# Minibinder contacts on a dinitrogenase iron-molybdenum cofactor biosynthesis domain

A loop methionine sits at the center of this site, offering its backbone to the binder's tyrosines amid hydrophobic and basic neighbors. It belongs to the target, a bacterial dinitrogenase iron-molybdenum cofactor biosynthesis domain-containing protein. All structures shown here, and every gain, loss or lack of change, are estimated by computation rather than measured.

Target sequence: MNELIIACATNNGEEFVNDHFGSANYFDIYKMSKESIEKIDRVDNTSEEEKEDDGIHGDPNKAKGISGILKKKDVQVVVGYKMGPNIIRMKKKFVPVIVRNINIKNSLEIVKNNFDKIVEELNNGENRKHIVLE

Starting binder sequence: SKSFFEAVWDRGEETYYEVLDLLSEFLKRVEKKYPEDSPEAKALMKELEEFMEKNKDNPNVVEKFEELLKKVQ

A model of the two together, with the target as the first chain:
Amino acid sequence: MNELIIACATNNGEEFVNDHFGSANYFDIYKMSKESIEKIDRVDNTSEEEKEDDGIHGDPNKAKGISGILKKKDVQVVVGYKMGPNIIRMKKKFVPVIVRNINIKNSLEIVKNNFDKIVEELNNGENRKHIVLE
Amino acid sequence: SKSFFEAVWDRGEETYYEVLDLLSEFLKRVEKKYPEDSPEAKALMKELEEFMEKNKDNPNVVEKFEELLKKVQ
């Protein structure tokens, strides 16, 4: 696998939201290889996500919300500054990557430097774990 | 008042994600072992809810959650 389709949760296209992934107004979609990073789309977040979703009582069809939107765009990896409890469901479909830098461009360079680690975790299927990148 | 997850977040990001991993494993084990809506599954989900309320301010919440998880092998 030599390309990843990545969603970044943002309100402004320059920084990740300083809140959980699903609270963003937009998902900016990037195509990434070990050599390049290209923004290929922006998707409006038309889903409703409760701030207090505990992962236990959330609608299992919440995948029709954020997950459905992202699946239609062939997203494999979700990148954000903070993940809410919905990460429990999202990691079954995507690799969650948490970054320590709120700046998207800077963080995506770090993600690219960890490309193989992310691909390995993508291949773990529903047993995948989130990744924290410094 | 703060939710369980908000209270755990205040103790640190590492603890927060550890608790989420334990919760994910608990839910997976219950789903694998028992039919949805079975009396056994309902009892374990109620026990989980009581655990979360009792332990949202417990500094040893990770260790206590590990003990809860052992009830579902």
């Amino acid at each position: 696998m030599n390309e990843l389709i990545i969603a970044c949760a943002t309100n402004n296209g320059e920084e990740f939201v300083n809140d959980h992934f699903g609270s963003a107004n937009y998902f900016d979609i990037y195509k990434m290889s070990k050599e390049s990073i290209e923004k290929i789309d922006r998707v409006d977040n038309t889903s409703e996500e409760e701030k207090e979703d505990d992962g236990i009582h959330g609608d299992p069809n919440k995948a029709k919300g954020i997950s459905g939107i992202l699946k239609k765009k062939d997203v494999q990896v979700v990148v954000g500054y903070k993940m809410g409890p919905n990460i429990i469901r999202m990691k079954k479909k995507f690799v969650p990557v948490i970054v320590r830098n709120i700046n998207i461009k800077n963080s995506l360079e770090i993600v690219k430097n960890n490309f193989d680690k992310i691909v390995e975790e993508l291949n773990n299927g529903e047993n995948r774990k989130h990744i924290v990148l410094e | 008042s703060k939710s369980f997850f908000e209270a755990v977040w205040d103790r640190g990001e590492e603890t927060y994600y550890e608790v989420l991993d334990l919760l994910s494993e608990f839910l997976k084990r219950v789903e694998k072992k028992y039919p949805e809506d079975s009396p056994e599954a309902k009892a374990l989900m109620k026990e989980l809810e009581e655990f979360m309320e009792k332990n949202k301010d417990n500094p040893n919440v990770v260790e206590k959650f590990e003990e809860l998880l052992k009830k579902v092998q």

The binder is a helical protein of 73 residues. Its helix 1 rests against target Asp54, Lys82 and Pro85, helix 2 runs from target Arg100 past the Met83 backbone to Ile88 and Lys91, and helix 3 meets target Ile56 and His57. Each trial makes substitutions in the running best, initially the starting binder, and is compared with it.

## Helix 1 and a binder loop

Trial 1 makes Trp9Gly in helix 1, which is predicted to be deleterious. The tryptophan packs against target Lys82, whose long hydrocarbon stem suits a flat ring, and without it the model cannot place the binder with confidence. Glycine removes that surface and may also loosen the helix.

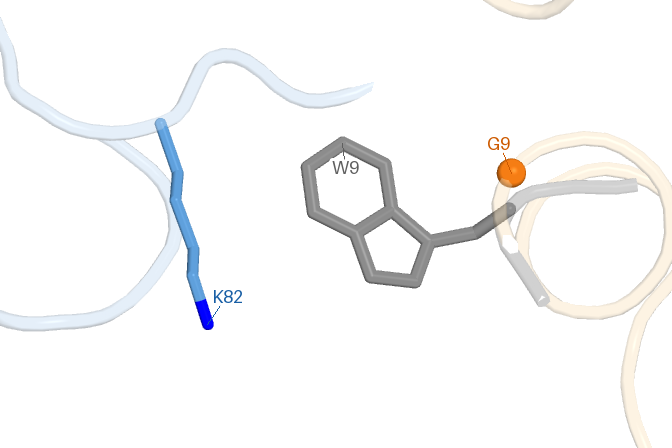
Trp9Gly beside target Lys82, with the old side chain in gray, the new residue in orange and the target's residues in blue. Throughout, dashed lines are the polar contacts of just the one model drawn; the text goes by what most predictions agree on, which may be fewer bonds.

In trial 2, Trp9Ile is expected to give a weaker binder. Isoleucine is hydrophobic, but again no reliable pose emerges. Together with the glycine result, this suggests that covering target Lys82 takes the reach and breadth of the indole ring.

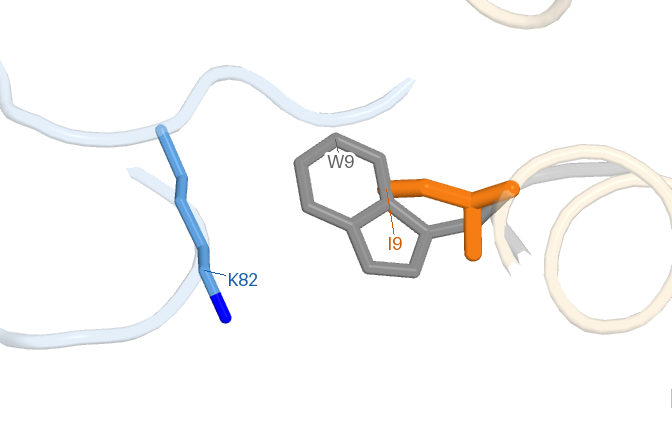
Trp9Ile with target Lys82.

Asp57Asn, in a loop of the binder, is predicted to be neutral in trial 3. Neither side chain keeps a lasting contact with the target, which probably explains why the charge matters so little. The starting binder remains the running best.

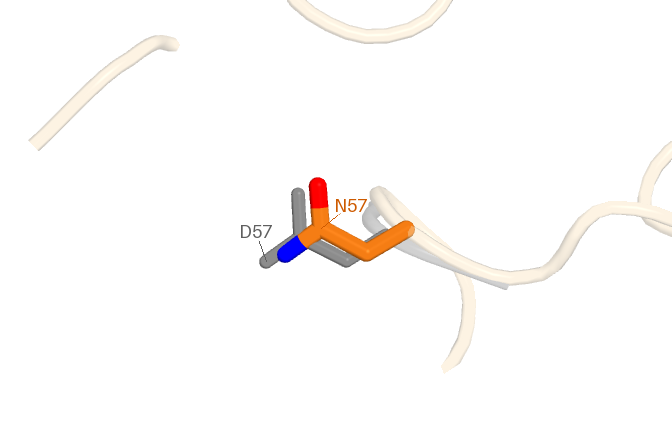
Asp57Asn on the binder, with no target residue near enough to be drawn.

Trial 4 introduces Phe5Asn in helix 1, and the variant is far less likely to bind, by the model. The phenylalanine lies against target Asp54 and Pro85, whereas the asparagine variant has no dependable placement. A small polar amide is presumably a poor replacement for a ring stacked on proline.

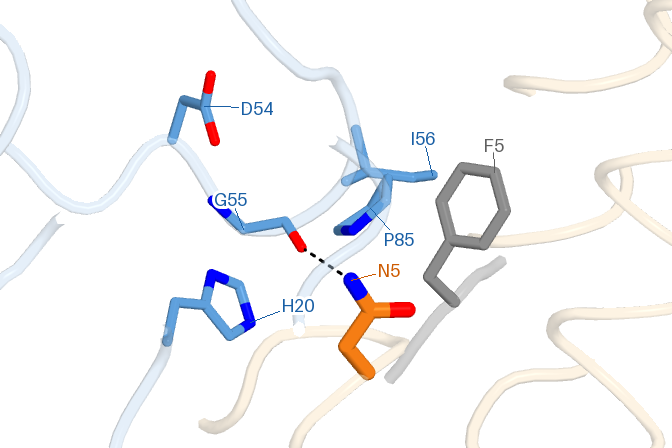
Phe5Asn with target His20, Asp54, Gly55, Ile56 and Pro85.

## Helix 2 and the target's basic residues

Trial 5 combines Arg11Leu in helix 1 with Glu14Arg and Lys28Asp in helix 2, a set predicted to be advantageous. Binder positions 11 and 14 make no persistent target contact before or after. Position 28 trades a hydrogen bond to target Asn127 for a salt bridge with Lys92, while binder Leu48 loses its packing on target Ile56. An acid plausibly suits this lysine-rich edge better than another lysine does, but the three effects cannot be separated. All three substitutions are carried into the new running best.

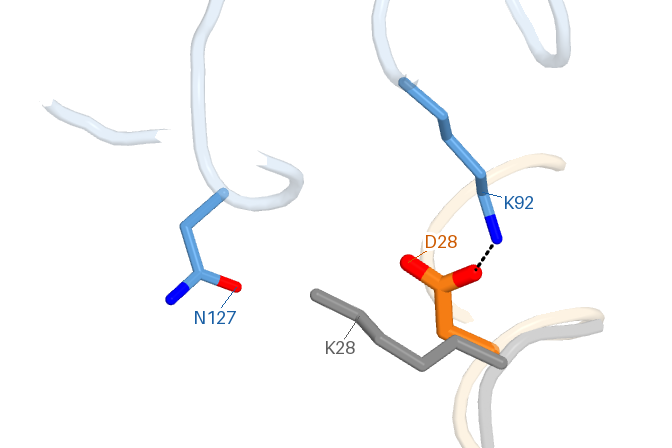
Lys28Asp with target Lys92 and Asn127.

Phe5Thr in helix 1, with Tyr16Ile and Ser24Ile in helix 2, is predicted to be highly damaging in trial 6. The variant gives up the ring on target Asp54 and Pro85, the tyrosine hydrogen bond to the Met83 backbone, and a serine that touches Ile88 and hydrogen-bonds to Lys91. No convincing pose is found. All three new residues are β-branched, which helices tend to disfavor, and none can be blamed alone.

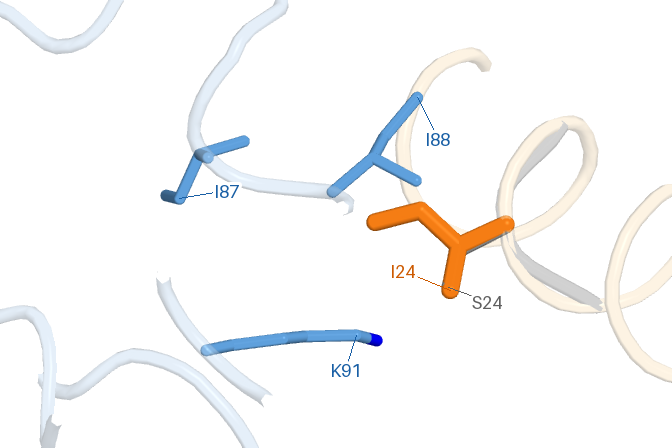
Ser24Ile, with the variant laid onto the earlier design's pose, near target Ile87, Ile88 and Lys91.

Trial 7 brings together Trp9Asp, Glu13Tyr and Ser24Glu, and the result is expected to be a much weaker binder. In the running best, these positions pack on target Lys82, pair with Arg100, and meet Ile88 and Lys91, respectively. The variant cannot be docked reliably, even though its new acids might seem to suit the lysines. Losing Trp9 is a likely contributor given trials 1 and 2, and the two helix 2 substitutions cannot be judged separately.

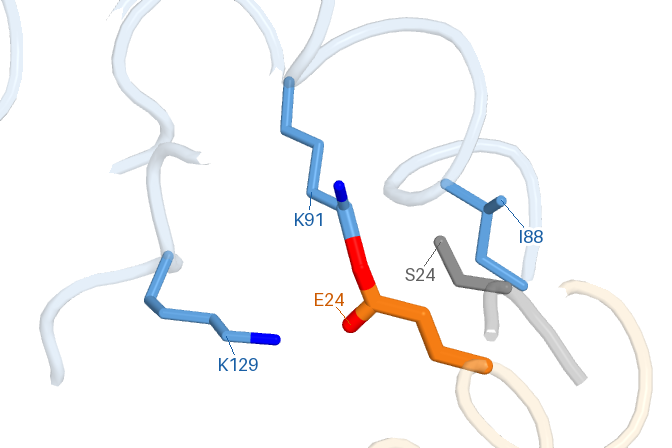
Ser24Glu with target Ile88, Lys91 and Lys129.

Glu13Asp, early in helix 2, is predicted to be tolerated in trial 8, with no real gain or loss. The shorter acid keeps the salt bridge to target Arg100. Binder Arg14 now also packs against that arginine, bringing like charges close together. Acid length seems to matter little here, and the substitution is not kept.

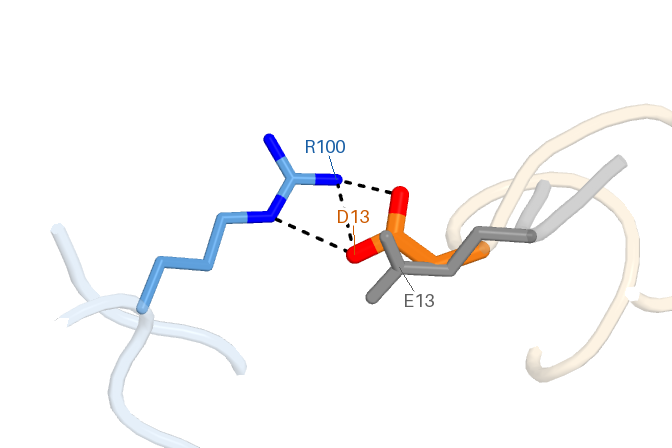
Glu13Asp with target Arg100.

Trial 9 places Glu13Trp at the same position and is predicted to be beneficial. The salt bridge gives way to packing against target Arg100, Val132 and Glu134. Alongside this, binder Arg14 forms a salt bridge with target Glu134, and binder Tyr17 gains packing on Val132 and a backbone hydrogen bond with His130. A broad ring can cover both the valine and the stems of the charged residues, which is probably worth more than the ion pair it replaces. This variant becomes the running best.

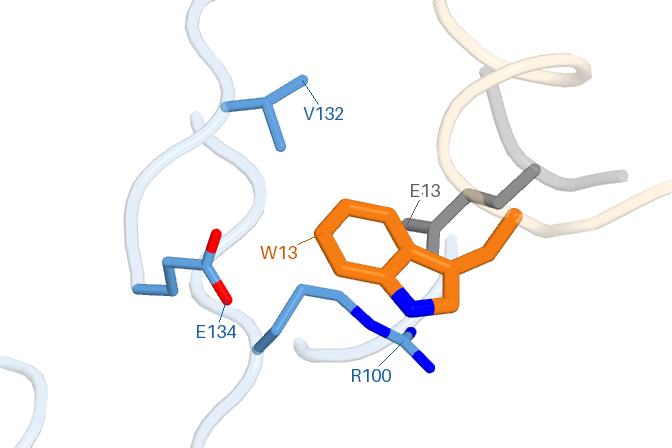
Glu13Trp with target Arg100, Val132 and Glu134.

With Phe5Arg in helix 1 and Leu20Lys and Asp28Leu in helix 2, the trial 10 variant is much less likely to bind, by the model. Phe5 and Leu20 both pack on target Pro85 in the running best, and Asp28 pairs with Lys91 and Lys92. The variant has no trustworthy pose. It puts charges where the target is nonpolar and a hydrocarbon where the target is charged, and any of these mismatches could contribute.

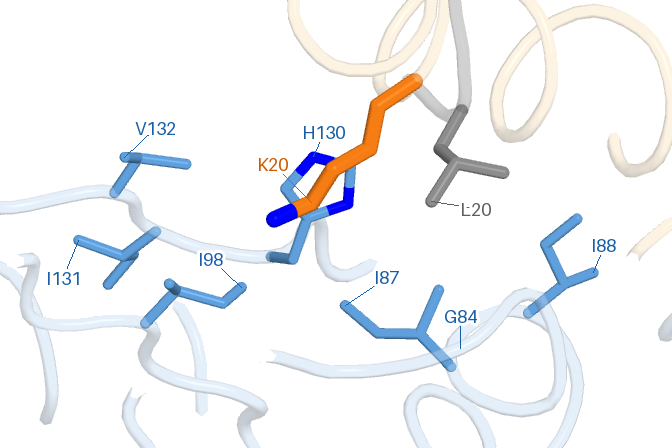
Leu20Lys, with the variant laid onto the earlier design's pose, near target Gly84, Ile87, Ile88, Ile98, His130 and Val132.

## The His57 loop, the Met83 backbone and the charged rim

Trial 11 makes Arg14His and Lys32Met in helix 2 and Glu49Leu in helix 3, which together are predicted to be strongly deleterious. His14 only grazes target Glu134, where the arginine forms a salt bridge, and Met32 has nothing to replace the lysine's hydrogen bond to Asn127. Leu49 packs on target Ile56 instead of hydrogen-bonding to His57.

Nearby, binder Phe5 moves from target Asp54 to Ile56, binder Leu27 settles against Ile56 and His57, and binder Met52 loses Ile56. The new packing apparently fails to make up for the lost polar contacts, although the share of each substitution is unknown.

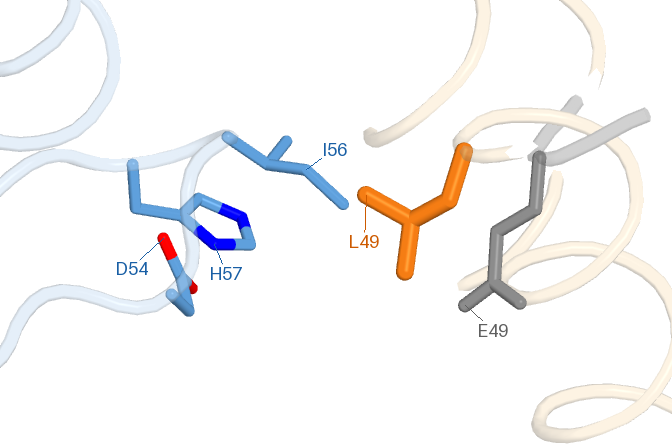
Glu49Leu with target Asp54, Ile56 and His57.

Tyr16Arg in helix 2 is expected to make a far weaker binder in trial 12. The tyrosine hydrogen-bonds to the backbone of target Met83, and with arginine the binder's placement becomes uncertain. Arginine can donate hydrogen bonds too, but it is flexible and adds positive charge near target Arg100. A rigid ring holding a hydroxyl in position seems to be what fits, consistent with the combination containing Tyr16Ile.

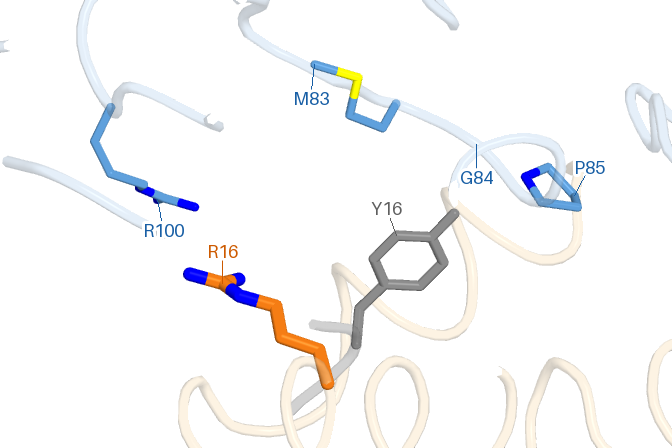
Tyr16Arg with target Met83, Gly84, Pro85 and Arg100.

Trial 13 changes helix 2 with Tyr17Met, Glu25Tyr and Leu27Phe, and is predicted to be very damaging. Met17 keeps the packing on target Val132 but loses Ile98 and the hydrogen bonds involving Met83 and His130. Tyr25 gives up the glutamate's salt bridge with target Lys129. Phe27 packs on target Pro85 and Arg89, whereas the leucine only brushes Ile56 and Ile88.

The whole binder shifts. Its Trp13 and Arg14 leave target Glu134, and its Phe5 leaves Asp54. Binder Trp9 reaches target Tyr81, binder Asp21 hydrogen-bonds to target His130, and binder Glu6 comes near the like charge of target Asp19. Losing the tyrosine anchor or adding bulk at position 27 could each drive this movement.

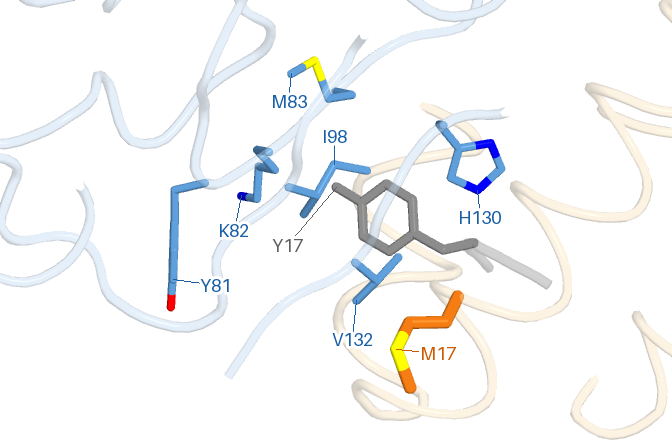
Tyr17Met with target Tyr81, Lys82, Met83, Ile98, His130 and Val132.

In trial 14, Asp28Glu in helix 2 leaves the design less likely to bind, by the model. Aspartate pairs with both target Lys91 and Lys92, while glutamate keeps only Lys91, and binder Ser24 stops packing on that lysine. With charge unchanged, the likely cause is geometry: the shorter side chain appears to position its carboxylate better.

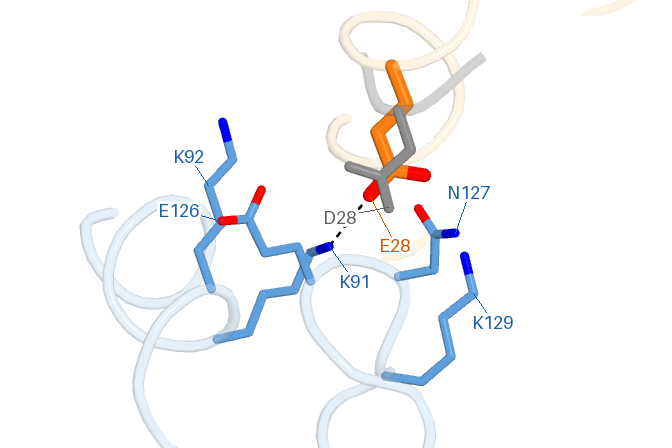
Asp28Glu with target Lys91, Lys92, Glu126, Asn127 and Lys129.

Trial 15 joins Trp9Glu in helix 1 to Tyr17Ile and Lys32Asn in helix 2, a combination predicted to be severely deleterious. It removes the indole on target Lys82, the lysine that bonds to Asn127, and the tyrosine that engages Met83, Ile98, His130 and Val132. The model settles on no clear pose. The loss of both aromatic residues is a plausible cause, though only position 9 has been changed on its own.

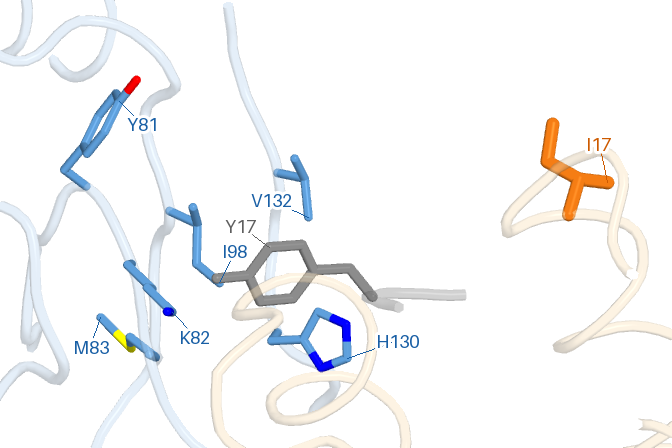
Tyr17Ile, with the variant laid onto the earlier design's pose, near target Tyr81, Lys82, Met83, Ile98, His130 and Val132.

## Around Pro85 and Lys129

Phe5Met in helix 1 is expected to yield a weaker binder in trial 16. Methionine still packs on target Pro85 but no longer on Asp54. The predicted loss is milder than with asparagine, which suggests that a hydrophobic chain does part of the job and a broad ring does it more fully.

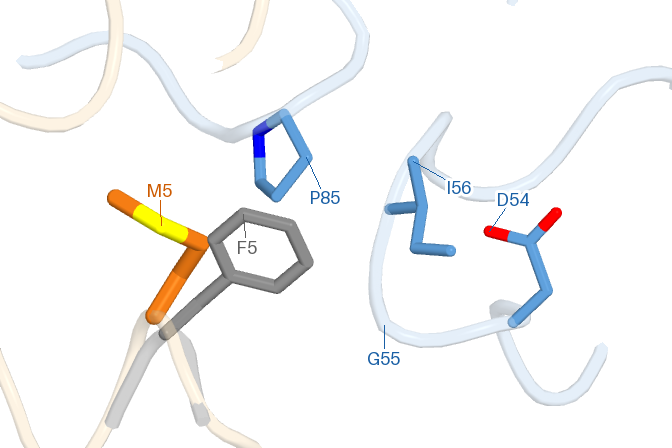
Phe5Met with target Asp54, Gly55, Ile56 and Pro85.

Trial 17 reverses a charge in helix 2 with Glu25Arg, which is predicted to be neutral. The glutamate's salt bridge with target Lys129 disappears, and the arginine makes only glancing contact there. This ion pair seems to contribute little, perhaps because water competes for it. The running best keeps Glu25.

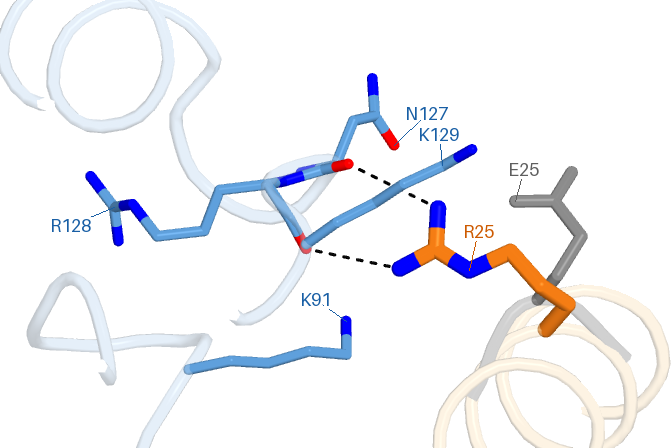
Glu25Arg with target Lys91, Asn127, Arg128 and Lys129.

In trial 18, Leu20Arg in the middle of helix 2 is predicted to be highly damaging. Leucine packs on target Pro85, close to Ile87 and Ile88, and the arginine variant has no credible placement. Burying a charge among these nonpolar residues is probably costly, a reading that also fits the combination containing Leu20Lys.

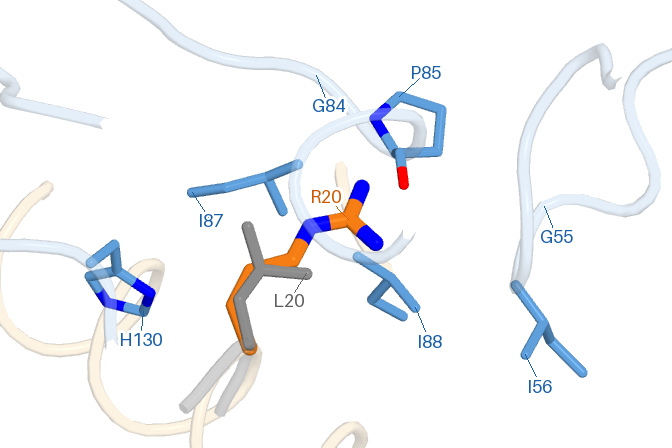
Leu20Arg with target Ile56, Gly84, Pro85, Ile87, Ile88 and His130.

Trial 19 makes Asp21Gly in helix 2, and the variant is more likely to bind, by the model. The aspartate's salt bridge with target Lys129 goes, leaving glycine in faint contact with His130, and binder Ser24 loses its hydrogen bond and packing with target Lys91. These contacts do not explain the gain. Relief of crowding near His130 is one possibility. The substitution is kept.

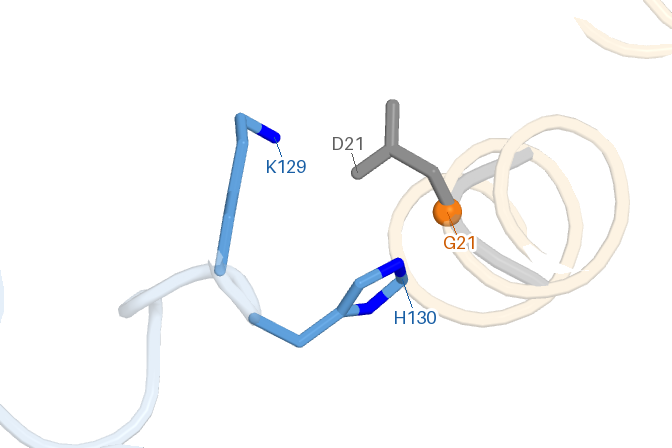
Asp21Gly with target Lys129 and His130.

## The whole interface

The best design overall comes from trial 19 and carries Arg11Leu, Glu13Trp, Glu14Arg, Asp21Gly and Lys28Asp. It is expected to be a much stronger binder than the start, and its interface is modelled with confidence.

Final binder sequence: SKSFFEAVWDLGWRTYYEVLGLLSEFLDRVEKKYPEDSPEAKALMKELEEFMEKNKDNPNVVEKFEELLKKVQ

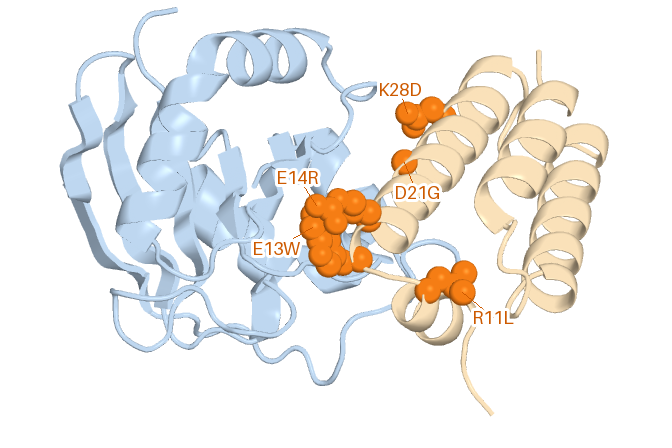
The final complex, with the target in pale blue, the binder in pale orange and the side chains that differ from the start as orange spheres.

The predictions favor an aromatic and hydrophobic center. Binder Phe5 covers target Asp54 and Pro85, Trp9 lies on Lys82, and Trp13 spans Arg100, Val132 and Glu134. Binder Tyr16 and Tyr17 hydrogen-bond to the Met83 backbone, with Tyr17 also packing on Ile98, His130 and Val132, although Tyr17 is never substituted alone. Binder Leu20 supplies a nonpolar side chain against target Pro85 and Ile87, while Leu23, Leu27 and Met52 continue that surface over Ile56 and Ile88.

At the rim, the predictions favor selective polar contacts. Binder Arg14 pairs with target Glu134, and Glu49 hydrogen-bonds to His57. Aspartate is preferred to glutamate at binder position 28; in the final model it pairs with target Lys91, while binder Glu31 takes Lys92. Salt bridges to target Lys129 appear dispensable when removed singly, and glycine is preferred to aspartate at position 21.

By these predictions, the changes to avoid are replacing the rings at binder positions 5 and 9 with smaller or polar side chains, giving up the tyrosines that face Met83, and putting positive charge at position 16 or 20.